The target was an aminoglycoside phosphotransferase from Bacillales.

Target sequence: MTLENINDPNQFARDLGAFLIEFQSIDASGGPLAGQHNFYRGGDIAVYDQESRDAIEQNEDTLNAPLLNEIWELALDSKWAENPVWVHGDIAPGNILVKNGELCAIIDFGILGVGDPSCDAAMAWTFFDDNSRKIFKAALNMDQETWNRARGWALWKALITYNWNKHSNKANAEESYKIINTIEGDYELEKTLK

Starting minibinder sequence: QRRFPFHFLNDEVYEKILEQLEDRVEERGNPALERFLKAFEIFFEGFLKGKTYEEVLEEIMKELSEEDDDDDDLYFLGFDRFFR

Co-folded model of the target and the binder:
């Protein structure tokens, strides 16, 4: 939906990726580790394991539970193995300013932390199309395990949002359902190219 | 009205972030990082002065709108947050 407001989605993906890589290169010593105070951004996604599995189980009639559990388990199978890096924690359209159809600024500084940068890549599935997602991944230079965790963050958010809204806000539930389908489709394509 | 847990970061951590961002901007010339830095400075000063998030956001929007010609619109990409 919001890609219509961007002159060049591929260039936007490069620009956002370049911003994130540079932000992640700042010395993170002394920064706050993930915890309840920053909603666990940069931390171990396993804190959301029960929520994710419950959302899948409660929606077996509309969701592909075996596939979604497979994707979720891949996110749980690895941990960030390097020194902590700065994590914004809320990289999303509501914190991104655009001018002349181009990335202008990222704002909001309230849940900054240090740790695993995977959660800052969730827009790969919530915003980008197949081609711009590929460009975004390349710009971030993320290894496959970190990408698996990033997909897990996107999946968790889409699952809890779908489950929360499915009875009370059908438009938001439909939007989350589309994101879940995007995650599934991207994952299935990834498997065939390996 | 959004709230932020600023009491988990101290002034020294914020100043370290600002110093490193300034060094990166000088080396790379990334416009989005420059604007992130400018916005961060406004945010940090507003926080120290006890401003609300809305007051700080208004100042950031004004500063970034005045960076170029006035005929260009500055707008949020969307309304979605990754935050709960």
């Amino acid at each position: 939906m919001t890609l219509e407001n961007i002159n060049d989605p591929n260039q936007f993906a490069r620009d956002l990726g370049a911003f994130l890589i540079e932000f992640q290169s700042i010395d993170a010593s002394g920064g706050p580790l993930a915890g309840q105070h920053n909603f666990y951004r940069g931390g171990d996604i396993a804190v959301y394991d029960q929520e994710s599995r419950d959302a899948i189980e409660q929606n077996e009639d509309t969701l592909n539970a075996p596939l979604l559990n497979e994707i979720w388990e891949l996110a749980l199978d690895s941990k960030w193995a390097e020194n902590p890096v700065w994590v914004h924690g809320d990289i999303a359209p509501g914190n991104i300013l655009v001018k002349n159809g181009e990335l202008c600024a990222i704002i909001d500084f309230g849940i900054l932390g240090v740790g695993d940068p995977s959660c800052d890549a969730a827009m790969a599935w919530t915003f980008f199309d197949d081609n711009s997602r590929k460009i975004f991944k390349a710009a971030l230079n993320m290894d496959q395990e970190t990408w698996n965790r990033a997909r897990g963050w996107a999946l968790w958010k889409a699952l809890i949002t779908y489950n929360w809204n499915k009875h009370s806000n059908k438009a938001n539930a439909e939007e989350s359902y589309k994101i879940i389908n995007t995650i599934e489709g991207d994952y299935e394509l990834e498997k065939t190219l390996k | 009205q959004r709230r932020f847990p600023f009491h988990f970061l101290n002034d020294e951590v914020y100043e370290k972030i600002l110093e490193q961002l300034e060094d990166r901007v000088e080396e790379r010339g990334n416009p989005a990082l420059e604007r992130f830095l400018k916005a961060f400075e406004i945010f940090f000063e507003g926080f120290l002065k006890g401003k609300t998030y809305e007051e700080v956001l208004e100042e950031i929007m004004k500063e970034l709108s005045e960076e170029d010609d006035d005929d260009d619109d500055l707008y949020f990409l969307g309304f979605d947050r990754f935050f709960r």

All structures and binding outcomes described here were computed, and none was tested by experiment.

The first variant, L21M/F43Y/S65I, altered binder residues that lay against the target's I26 (L21, helix 1) and F109 (F43, helix 2) or made a backbone hydrogen bond to its K99 (S65, loop). Carrying these mutations, the binder was predicted to attach with equal firmness, so the starting design remained the parent. M21 additionally reached the target's F23 and Y43 kept F109, but I65 only grazed K99. Small gains and losses may have cancelled.

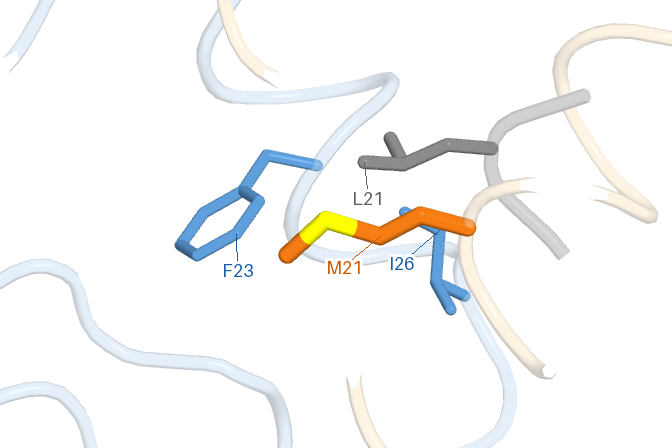
Close-up of L21M with target residues F23 and I26, showing the old side chain in gray, the new one in orange and the target's residues in blue. Throughout, dashed lines are the polar contacts of just the one model drawn; some don't hold up in repeat predictions, and the text doesn't count them.

I17L/F76L changed a helix 1 residue resting on the target's W86 and a strand residue covering its G94, N95, L97 and I107. Our calculations indicated that the pair favored complex formation, and it became the parent. L17 kept W86, while L76 retained only L97. Elsewhere, binder R24 gained a salt bridge to target E22, and binder D73 a backbone pairing with target N100. The mutated residues' own contacts did not explain the improvement, and neither mutation could be credited alone.

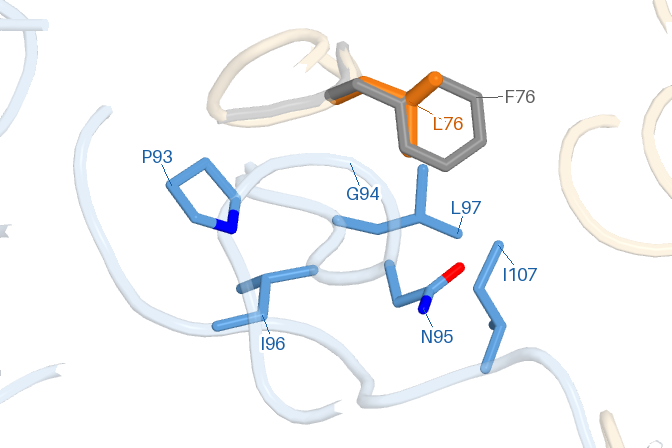
F76L with target residues P93 to L97 and I107.

In Y14M/D73R, the original tyrosine had brushed the target's F109, and the loop aspartate had paired its backbone with N100. With these mutations, the complex was expected to form as readily, and the parent was kept. M14 made no lasting contact, whereas R73 preserved the pairing despite the reversed charge, presumably because main-chain atoms formed it.

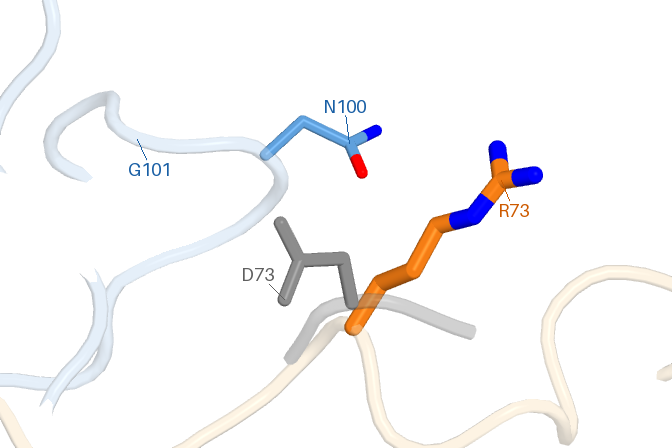
D73R with target residues N100 and G101.

Y14F/D73V/Y75E revisited both positions and added the strand residue Y75, which touched the target's N5 and V98 and hydrogen-bonded to both backbones. This binder was predicted to hold as firmly as the parent, which stayed in place. F14 had no stable partner, and V73 lost the N100 pairing. E75 exchanged N5 for the target's M1 but kept the backbone bonds to V98, suggesting that strand pairing mattered more than the ring.

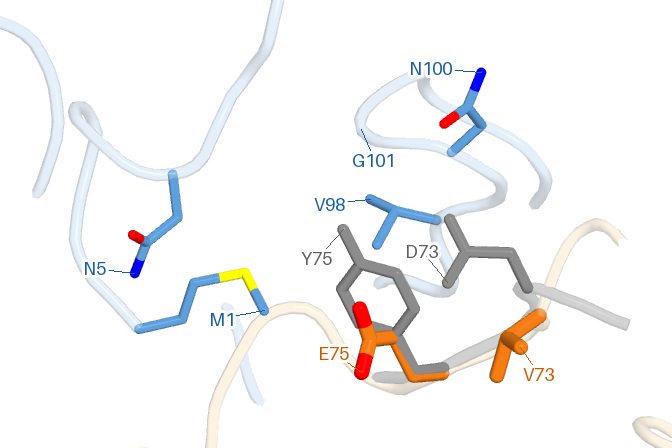
Y75E and D73V with target residues M1, N5, V98, N100 and G101.

L74M/F82Y replaced a strand leucine lying against the target's K99 and C104, and a tail phenylalanine nestled among its R41, D90, A122, W153 and K157. The calculations found the pair neutral toward complex formation, and it was not adopted. M74 kept only K99, while Y82 met D90 and I111 and lost the backbone bonds to R41 and D90. The phenylalanine's pocket apparently contributed less than its appearance suggested.

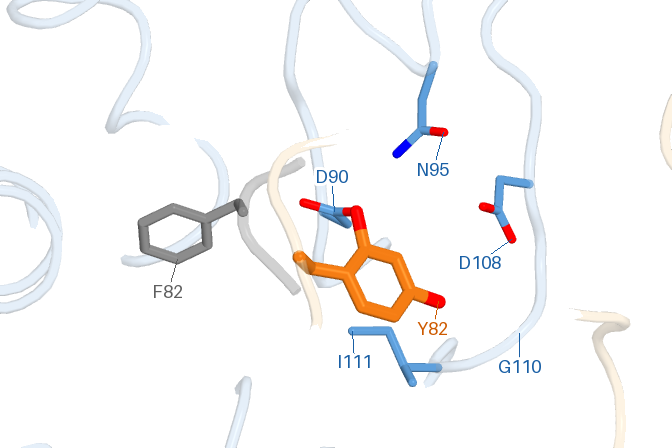
F82Y with target residues D90, N95, D108, G110 and I111, the old binder laid onto the new pose.

F8N/F36N/F40V removed aromatic rings from the binder. Loop residue F8 had touched the target's H37; in helix 2, F36 had sat among its F19, F23, I106 and F109, and F40 against F109. After these mutations, the complex was predicted to form less readily, and the parent was retained. N8 lost its contact and V40 still reached F109. N36 kept F19, met A105 and hydrogen-bonded to the I106 backbone, but left F23 and F109. A small polar amide probably covered this hydrophobic patch poorly, although its effect was not isolated.

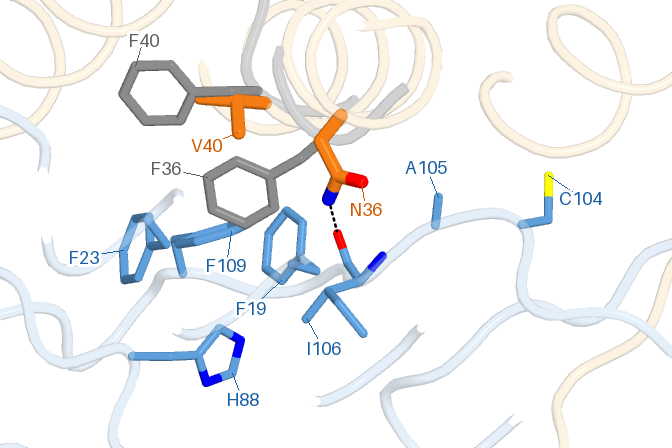
F36N and F40V with target residues including F19, F23, A105, I106 and F109.

Q20H/F83M/R84H involved Q20 of helix 1, beside the target's I26, and the end of the tail, where F83 touched the target's F39, D90 and I111 and R84 formed a salt bridge with its E51. Modelled attachment was equally firm, leaving the parent unchanged. H20 added D27, M83 still covered F39 and I111, and H84 lost the salt bridge. Methionine seemed an adequate nonpolar substitute, and the terminal ion pair appeared dispensable.

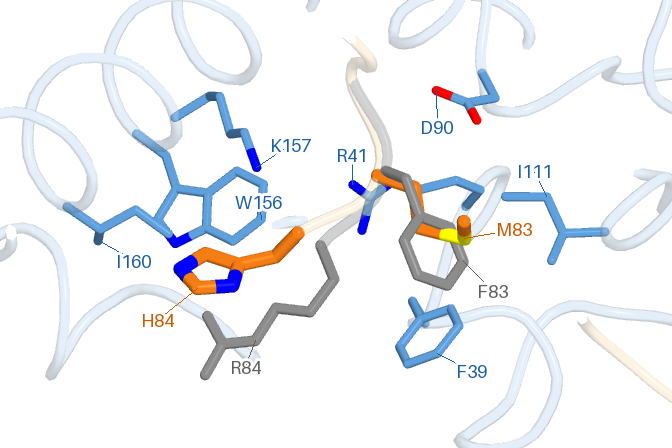
F83M and R84H with target residues including F39, R41, D90, I111 and K157.

R81Q/F82L changed the pocket phenylalanine together with a tail arginine that formed salt bridges to the target's D90 and D108. Our calculations indicated no effect on complex formation, and the parent stood. Q81 had no persistent contact, L82 merely skimmed D90, and binder D80 lost its backbone pairing with target G94. D80 also left the like-charged target E175, which may have offset some of these losses.

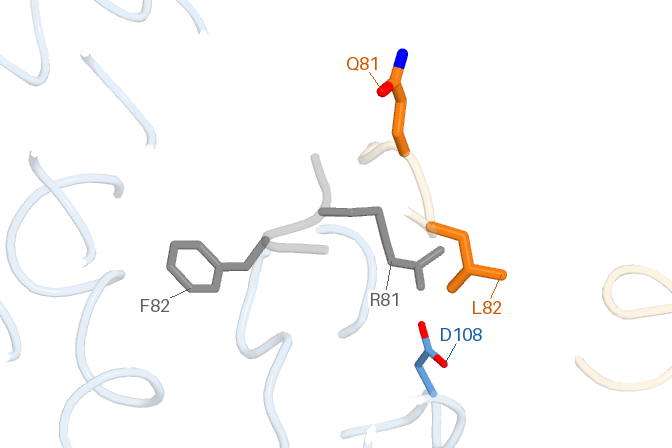
F82L and R81Q with target residue D108, the old binder laid onto the new pose.

L74I/F82P again replaced the leucine at the target's K99 and C104 and the phenylalanine near its W153. With this pair, the complex was expected to form just as readily, so the parent continued. I74 touched L97 and K99, while P82 met A92 and made a backbone hydrogen bond to K157. Tolerance of even proline supported the inference that position 82 needed no particular side chain.

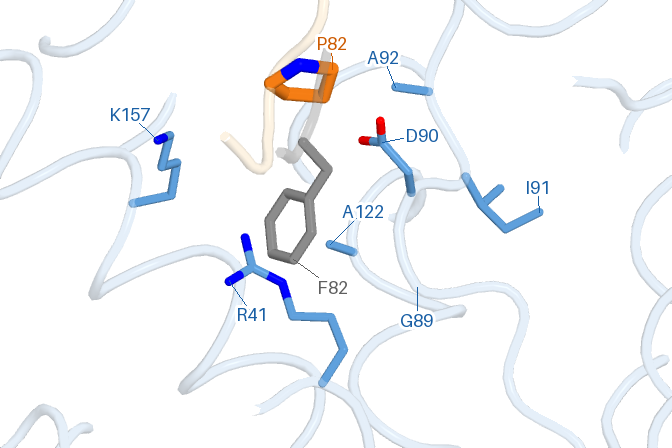
F82P with target residues including R41, D90, A92, A122 and K157.

In R24K/L76Y, the helix 1 arginine had formed a salt bridge with the target's E22 and hydrogen bonds with its S25, and the strand leucine had touched L97. Carrying both mutations, the binder was predicted to attach no more or less firmly, and they were set aside. K24 kept a bond to S25 and met I26 but lost E22. Y76 recovered the G94 and I107 contacts of the original phenylalanine, so lack of room for a ring was an unlikely explanation for the earlier gain.

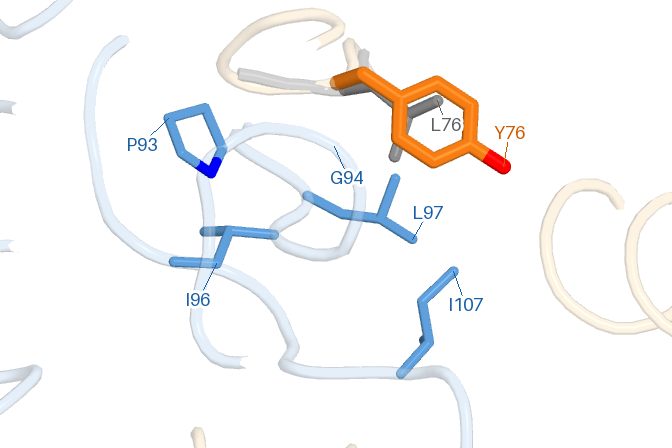
L76Y with target residues P93, G94, I96, L97 and I107.

R28K/R84E altered arginines of helix 1 and the tail that formed salt bridges with the target's E22 and E51, respectively. The pair was computed to be neutral toward complex formation and did not replace the parent. K28 found no regular partner, and E84 made only a backbone hydrogen bond to K157. These ion pairs perhaps offered little net benefit, since pairing charges also costs them some hydration.

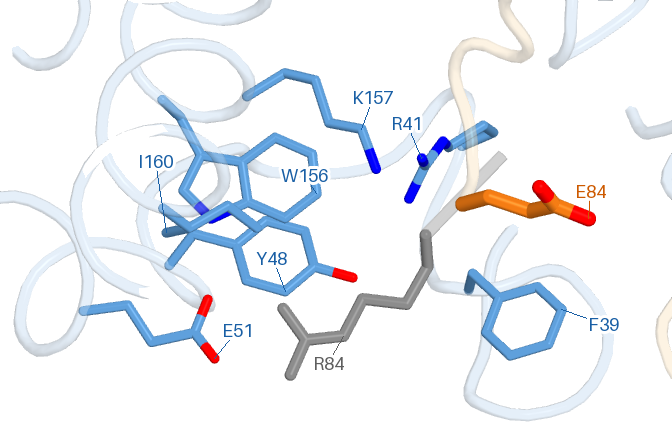
R84E with target residues including R41, E51, W156 and K157.

R35M/D73L changed a helix 2 arginine that hydrogen-bonded to the backbone of the target's C104, along with the aspartate paired with its N100. The mutated binder was expected to form its complex as readily, and the parent was kept. M35 lost the hydrogen bond but lay against C104 and A105, possibly compensating through nonpolar contact. L73 preserved the N100 pairing, again consistent with a main-chain role.

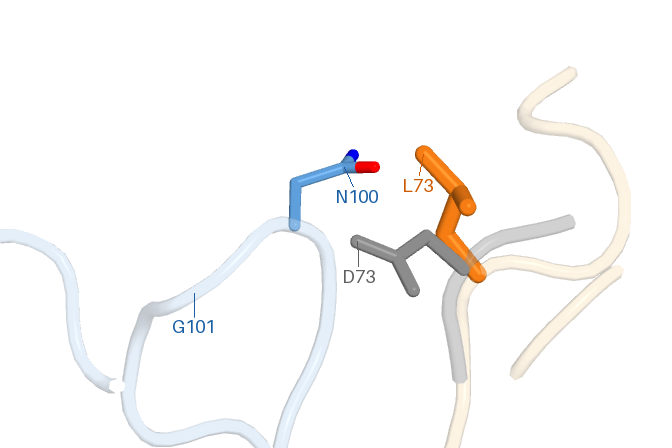
D73L with target residues N100 and G101.

F43M/L77M replaced the ring on the target's F109 and a leucine just beyond the binder's strand, enclosed by the target's I6, F12, P93, I96, V98 and F127. Predicted attachment was as firm as before, so the parent remained. M43 kept F109 and added D108. M77 retained the whole pocket and the backbone pairing with I96, and also reached M123. Flexible, nonpolar methionine evidently suited this pocket about as well as leucine.

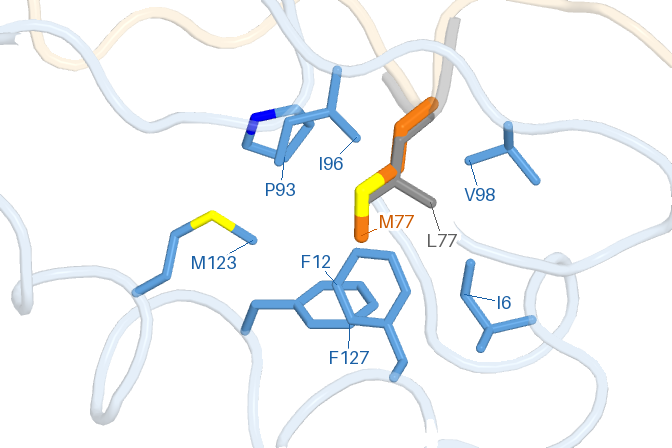
L77M with target residues I6, F12, P93, I96, V98, M123 and F127.

E66L/L76K/R81P affected a loop glutamate paired with the target's K99, the leucine on its L97, and the arginine bridging its D90 and D108. The calculations indicated that this set neither favored nor disfavored complex formation, and it was dropped. L66 and P81 made no sustained contacts, while K76 exchanged L97 for a hydrogen bond to the G94 backbone. The salt bridges again seemed expendable, and position 76 appeared to accept varied chemistry.

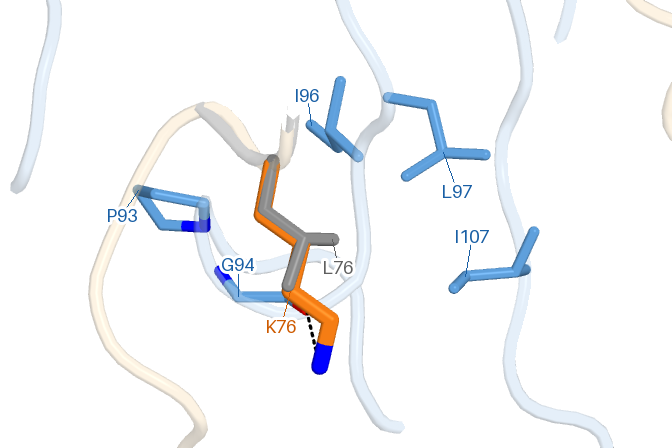
L76K with target residues P93, G94, I96, L97 and I107.

K16L/L64W/L74W replaced a helix 1 lysine hydrogen-bonded to the backbone of the target's S29, and leucines of helix 3 and the strand that both contacted its K99 and C104. With these mutations, the complex was predicted to form less readily, and the parent was retained. L16 only brushed S29. W64 moved to L97 and A105, losing its backbone bond to K99, while W74 added L97. Binder D73 and Y75 lost hydrogen bonds to target N100 and N5. The tryptophans may together have crowded the strand's edge, though no single mutation could be blamed.

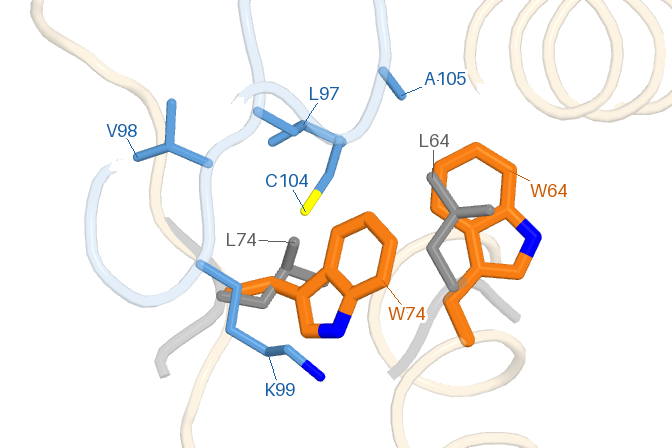
L74W and L64W with target residues L97, V98, K99, C104 and A105.

R24K/Y75E combined earlier mutations of the arginine at the target's E22 and S25 and the tyrosine at its N5 and V98. This binder was predicted to attach with equal firmness, and the parent stayed. K24 again contacted S25 and I26, and E75 met M1 while remaining paired with V98. That surviving backbone pairing probably helped the strand tolerate the change.

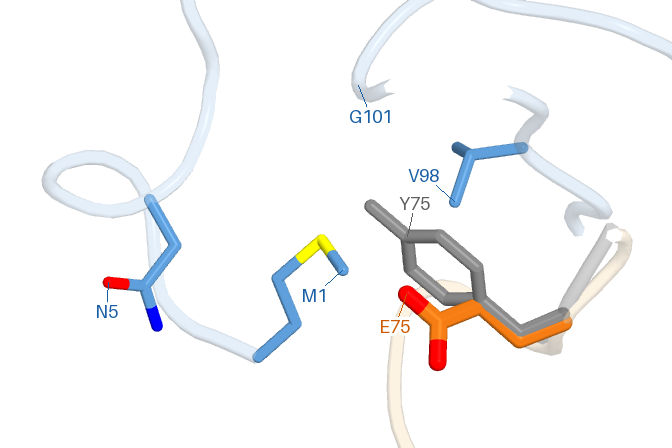
Y75E with target residues M1, N5, V98 and G101.

F8Y/A32V/F43W enlarged the loop residue touching the target's H37 and the helix 2 residues touching its F19 and F109. Our calculations indicated that the combination favored complex formation, and it became the parent. Y8 extended to P32, G110 and I111 and hydrogen-bonded to the backbone of G110, I111 and L112. V32 added L103, W43 kept F109, and binder F40 gained target L112. The tyrosine hydroxyl plausibly anchored the loop while valine filled out the hydrophobic face, but their contributions were not separated.

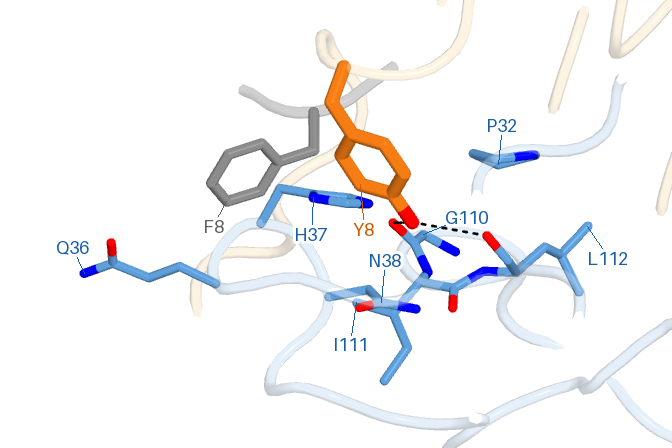
F8Y with target residues including P32, H37, G110, I111 and L112.

F4R/L74I changed a loop phenylalanine with no consistent target contact and the leucine against the target's K99 and C104. After both mutations, the complex was expected to form as readily, so neither was carried forward. R4 came only fleetingly near D108, and I74 traded K99 for L97, probably an even exchange between similarly sized side chains.

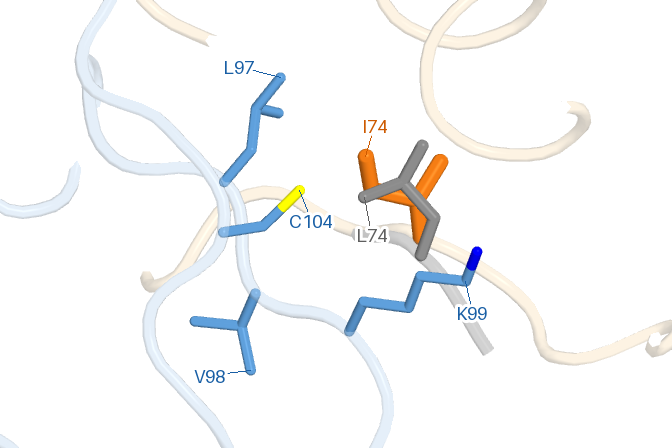
L74I with target residues L97, V98, K99 and C104.

The best design overall carried F8Y/I17L/A32V/F43W/F76L. It had a confidently modelled interface and was predicted to bind better than the starting design.

Final sequence: QRRFPFHYLNDEVYEKLLEQLEDRVEERGNPVLERFLKAFEIWFEGFLKGKTYEEVLEEIMKELSEEDDDDDDLYLLGFDRFFR

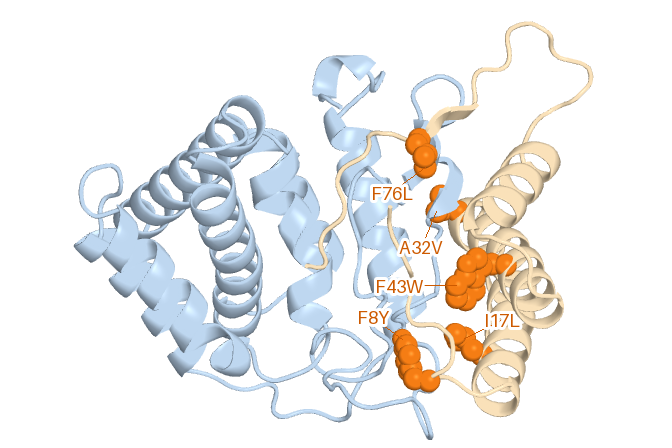
The whole final complex, with the target in pale blue, the binder in pale orange and side chains differing from the start as orange spheres.

Taken together, the predictions favored nonpolar coverage of the target's F19, F23, L103, I106, F109 and L112 by binder helix 2, with valine at 32, phenylalanine at 36 and 40, and a large side chain such as tryptophan at 43. They also favored tyrosine at binder position 8, within hydrogen-bonding reach of the target's G110 to L112 backbone, and the leucine pair at 17 and 76, although all these preferences came from combined mutations. The binder's strand region was consistently modelled pairing with the target's I96 and V98, with leucine or methionine at 77 filling the pocket beside F12 and F127.

Binder positions 73, 75, 76 and 81 to 84 accepted diverse side chains, and the salt bridges that were removed made little predicted difference. The calculations argued against stripping the rings from positions 8, 36 and 40 together, and against placing tryptophans at both 64 and 74 alongside K16L, where moderately sized nonpolar residues at 64 and 74 appeared the safer choice.